# Side-chain substitutions in a nanobody designed against ribosomal protein bS18

The target was the small ribosomal subunit protein bS18 from Gemmataceae.

Target sequence: MQPKKLRRHRHLQCRYCTKQGCPRPAFVDYKDVANLKKMMTSNAKLFGRKRSGLCATYQRAMAEAVKRARFMGLLPYVGE

Starting nanobody, numbered sequentially like the target: QVQLVESGGGLVQAGGSLRLSCTASGRTSNIDIVAWFRQAPGKERDRVSAIIIRSGTTWYHDSVKGRFTISRDNAKNTVYLQMNSLKPEDTAVYYCAALVPDPDDPFSSDTYWGQGTQVTVSS

All structures, and all judgements of whether a change strengthened, weakened or preserved binding, were computed rather than measured.

## Round 1: F107V

The CDR3 substitution F107V left predicted binding essentially unchanged. The binder's Phe107 had lain against the target's Ala26, Thr57, Arg60 and Ala61, whereas the smaller valine reached only Ala61. New backbone hydrogen bonds, from binder Pro106 to target Arg68 and binder Ser109 to target Glu64, may have offset the loss. The starting design remained the incumbent.

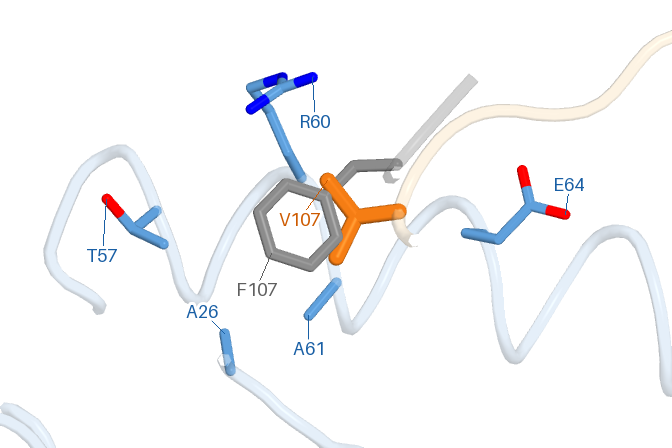
F107V near target Ala26, Thr57, Arg60, Ala61 and Glu64, with the old side chain gray, the new one orange and target residues blue. Each close-up shows one of several predicted models, with close polar atoms joined by dashes; the text goes by what most predictions agree on, which may be fewer bonds.

## Round 2: S109E

S109E, also in CDR3, came out behind in the prediction and was discarded. The serine had formed hydrogen bonds with the target's Glu64 and Lys67, but the variant could not be placed reliably. A longer, negatively charged side chain beside Glu64 plausibly brought both crowding and repulsion.

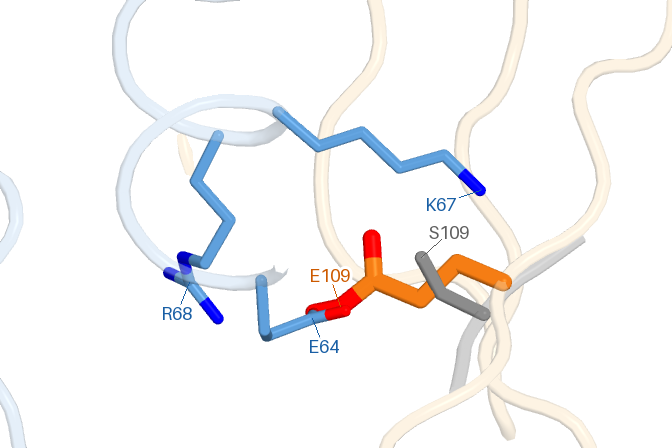
S109E with target Glu64, Lys67 and Arg68.

## Round 3: V34I

In CDR1, V34I made no appreciable difference to predicted binding and was not adopted. Valine had only grazed the target's Phe71, and isoleucine made no consistent contact. The binder shifted, and its contacts were traded: among other changes, its Arg47 gained packing on target Met72 but lost Arg70 and Gly73, while its Phe37 left Phe71.

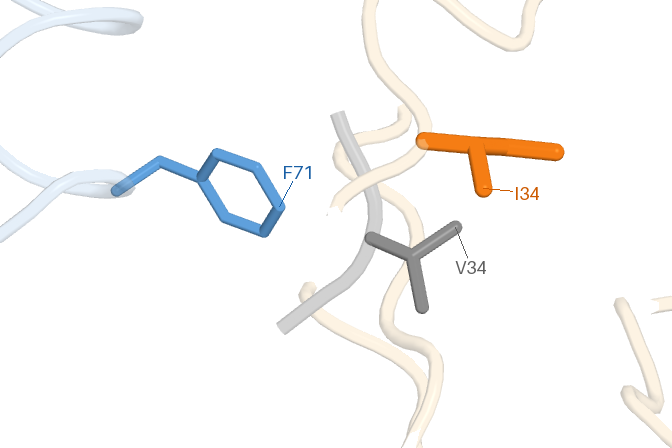
V34I beside target Phe71.

## Round 4: L99P

The CDR3 variant L99P was predicted to bind more weakly and was set aside. Leucine had rested on the target's Arg68 and Phe71; with proline, no dependable arrangement of the complex emerged. Proline offers less nonpolar reach and constrains the backbone, either of which could have disturbed the loop.

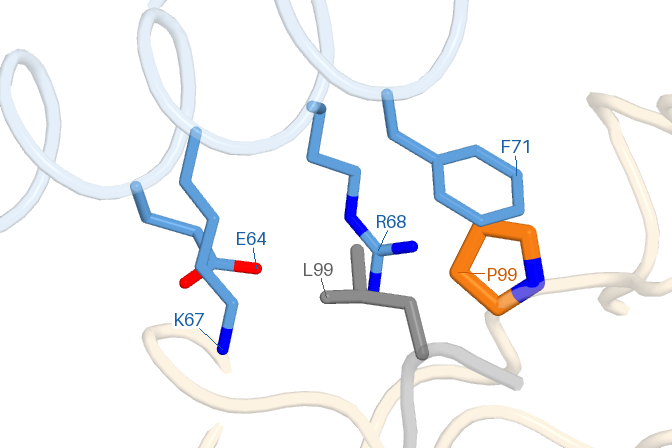
L99P with target Glu64, Lys67, Arg68 and Phe71.

## Round 5: L99I

With L99I, predicted binding held steady, and leucine was retained. Isoleucine preserved the packing on target Arg68 and Phe71 and also reached Lys67. Together with the proline result, this suggested that the site needed a sizeable aliphatic side chain but tolerated different branching.

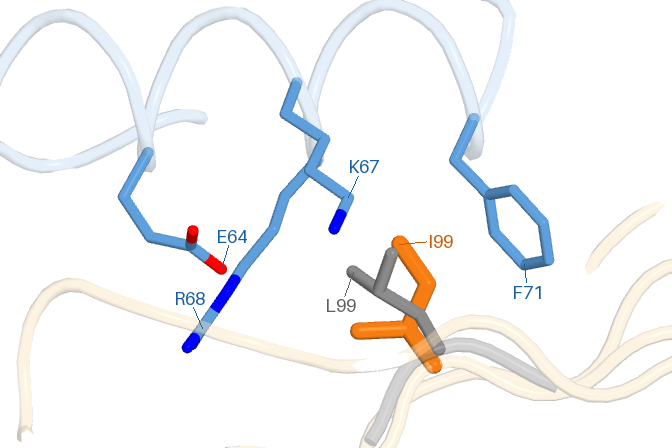
L99I with target Glu64, Lys67, Arg68 and Phe71.

## Round 6: A35Y

A35Y in CDR1 was expected to hurt binding and was dropped. The alanine's methyl group had sat directly against the target's Phe71, and the tyrosine variant had no well-defined binding position. There was probably too little room for another aromatic ring.

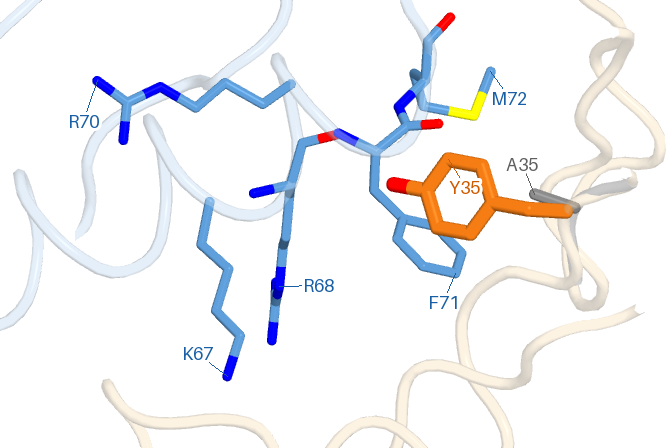
A35Y laid onto the earlier design's pose, with target Lys67, Arg68, Arg70, Phe71 and Met72.

## Round 7: S108Y

The CDR3 substitution S108Y neither helped nor hurt in the prediction, so the incumbent stood. Serine and tyrosine alike merely brushed the target's Glu64, suggesting a peripheral position where extra bulk fitted but found little to engage.

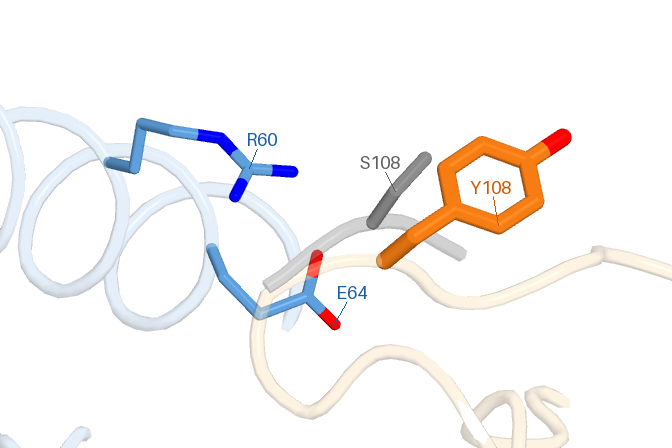
S108Y near target Arg60 and Glu64.

## Round 8: S108R

S108R improved predicted binding, and this variant became the incumbent. The contacts did not explain the gain, since arginine, like serine, made only glancing contact with target Glu64. Longer-range attraction to that carboxylate was one possibility, consistent with the neutral tyrosine having had no effect, but no salt bridge appeared.

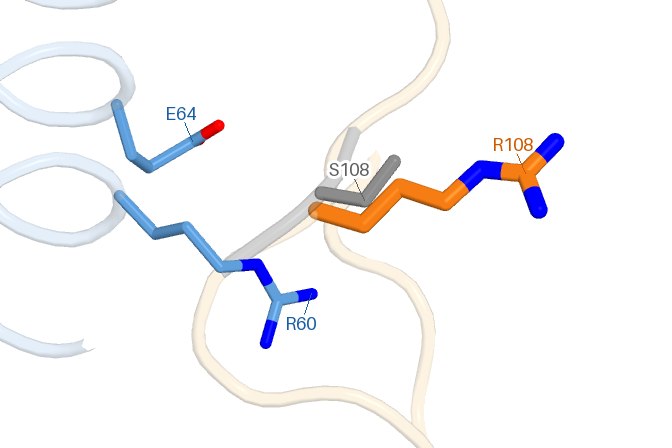
S108R near target Arg60 and Glu64.

## Round 9: V34E

Predicted binding was reduced by V34E in CDR1, and valine was kept. Both side chains were marginal to the target's Phe71, although the binder's Leu99 lost a contact it made with target Lys67 in the incumbent. Since isoleucine had been tolerated, the position may have needed a nonpolar residue to support the binder's own structure.

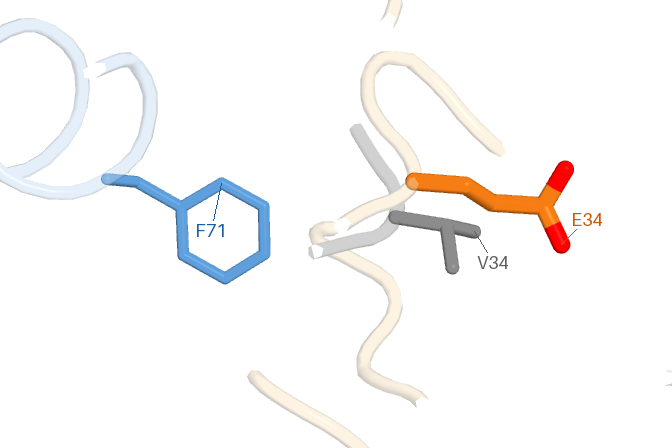
V34E beside target Phe71.

## Round 10: I33V

I33V, in CDR1, came out level with the incumbent in the prediction and was not carried forward. Valine maintained isoleucine's packing on target Phe71 and Met72, though the binder's Phe37 lost touch with Phe71. The shorter branched side chain apparently sufficed for this hydrophobic surface.

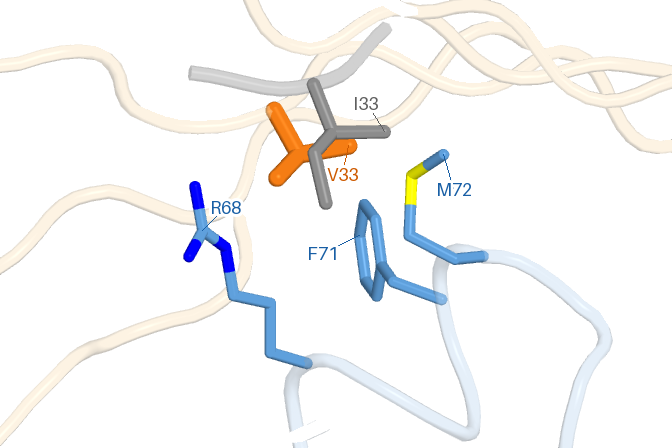
I33V with target Arg68, Phe71 and Met72.

## Round 11: A98G

Predicted binding was much the same after A98G in CDR3, and alanine stayed. Both residues lay at the fringe of the target's Phe71, so the methyl group seemed to contribute little.

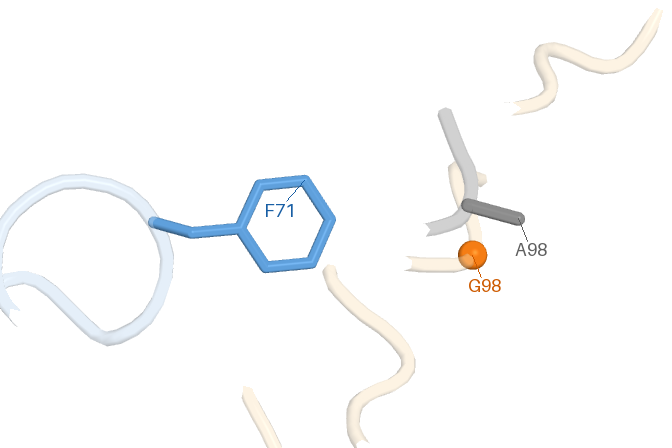
A98G beside target Phe71.

## Round 12: I52Q and D105E

Together, I52Q in CDR2 and D105E in CDR3 left predicted binding about where it was, and neither was kept. Glutamine retained isoleucine's packing on target Met72 and added a hydrogen bond to Tyr30. Meanwhile, the salt bridge from binder Asp105 to target Arg60 disappeared, the longer glutamate finding no stable partner. A gain and a loss may have cancelled, but the substitutions were not tested separately.

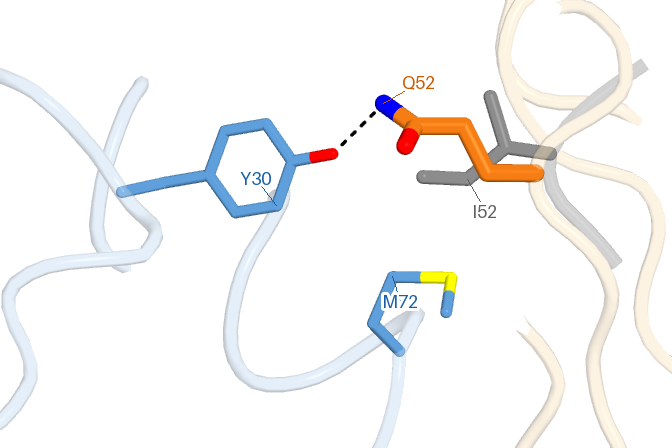
I52Q with target Tyr30 and Met72.

## Round 13: F107Y

F107Y in CDR3 was predicted to bind more tightly and was incorporated into the incumbent. Tyrosine preserved the ring's contacts with target Ala26, Thr57, Arg60 and Ala61 while adding a hydrogen bond to the Ala26 backbone. Elsewhere, binder Phe37 exchanged target Phe71 for Tyr77. Because valine had matched phenylalanine, the new polar contact seemed a likelier source of the gain than ring packing alone.

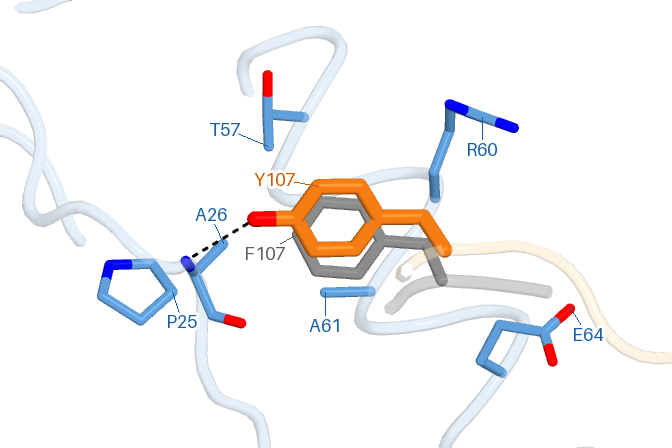
F107Y with target Pro25, Ala26, Thr57, Arg60, Ala61 and Glu64.

## Round 14: D32N

The CDR1 substitution D32N fell behind the incumbent in the prediction and was rejected. Aspartate had formed a salt bridge with the target's Arg68, which the similarly sized but neutral asparagine scarcely contacted. Binder Phe37 regained target Phe71, yet this did not compensate. The negative charge therefore appeared to matter.

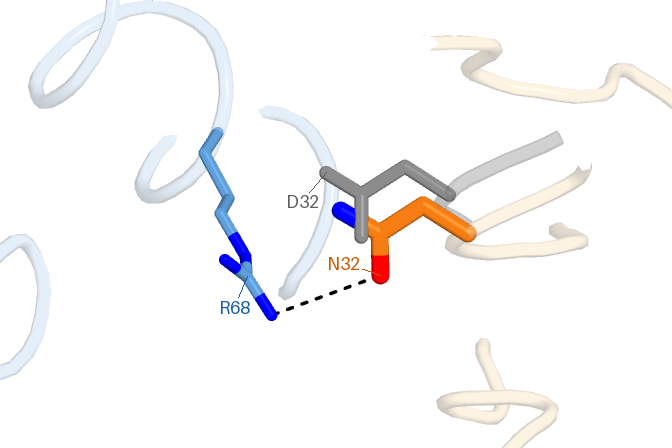
D32N beside target Arg68.

## Round 15: D32E and I52D

The pairing of D32E in CDR1 with I52D in CDR2 came out ahead in the prediction, and both were carried forward. Glu32 preserved the salt bridge to target Arg68 and, being longer, also packed against it. Asp52 kept the contact with target Met72 and added a hydrogen bond to Tyr30.

Nearby, binder Ile33 gained packing on target Tyr30, and binder Trp59 formed a hydrogen bond to the backbone of target Gly73. Binder Phe37 returned from target Tyr77 to Phe71. Neither substitution was tried alone, so the improvement could be assigned only to the pair.

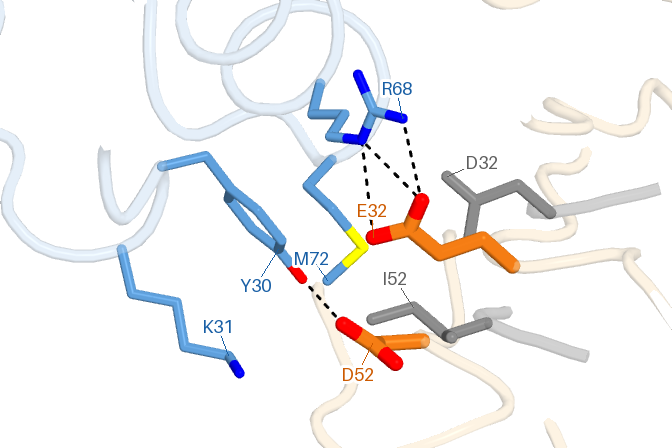
I52D and D32E with target Tyr30, Lys31, Arg68 and Met72.

## Round 16: A97W

A97W in CDR3 sharply reduced predicted binding and was discarded. Tryptophan still packed on the target's Phe71, as alanine had, but the surrounding contacts changed. Binder Arg47 lost its hydrogen bond to the target's Arg70 backbone and engaged Phe71 instead, and binder Ser55 met target Lys31. The binder's Glu32 and Ile33 lost their packing on target Arg68 and Tyr30, respectively. The bulky indole probably forced the surfaces into a poorer fit.

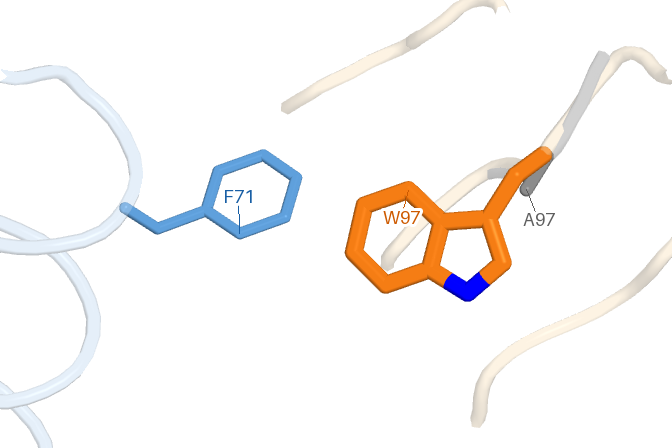
A97W beside target Phe71, with the old binder laid onto the new pose.

## The resulting design

The best design was that of round 15, carrying D32E, I52D, F107Y and S108R. It was predicted to bind far more tightly than the starting nanobody, and its interface was modelled with confidence.

Final sequence: QVQLVESGGGLVQAGGSLRLSCTASGRTSNIEIVAWFRQAPGKERDRVSAIDIRSGTTWYHDSVKGRFTISRDNAKNTVYLQMNSLKPEDTAVYYCAALVPDPDDPYRSDTYWGQGTQVTVSS

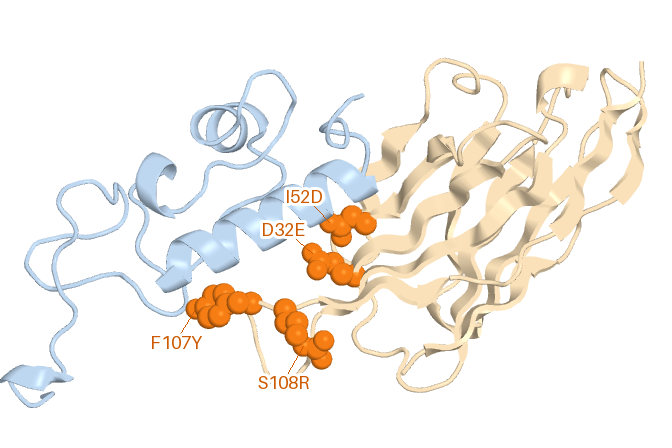
The final complex, with the target pale blue, the binder pale orange and side chains that differ from the start as orange spheres.

## What the predictions favored

The interface centred on the target's Phe71 and Met72, covered by binder residues including Ile33, Ala35, Phe37, Ala50, Trp59, Ala97 and Leu99. The predictions favored small side chains at binder positions 35 and 97 and branched aliphatic ones at 33, 34 and 99.

Around this core, they favored an acid at binder position 32 facing target Arg68, and serine at 109 bonding to target Glu64 and Lys67. Tyrosine at 107 reached the target's Ala26 backbone, and arginine at 108 helped for uncertain reasons. Aspartate at 52, bonding to target Tyr30, was supported only in combination with Glu32. The binder's Arg47 and Asp105 supplied salt bridges to target Glu80 and Arg60, although their individual importance was not isolated.

The changes to avoid, according to the predictions, were large aromatic residues at binder positions 35 and especially 97, proline at 99, glutamate at 34 or 109, and loss of the charge at 32.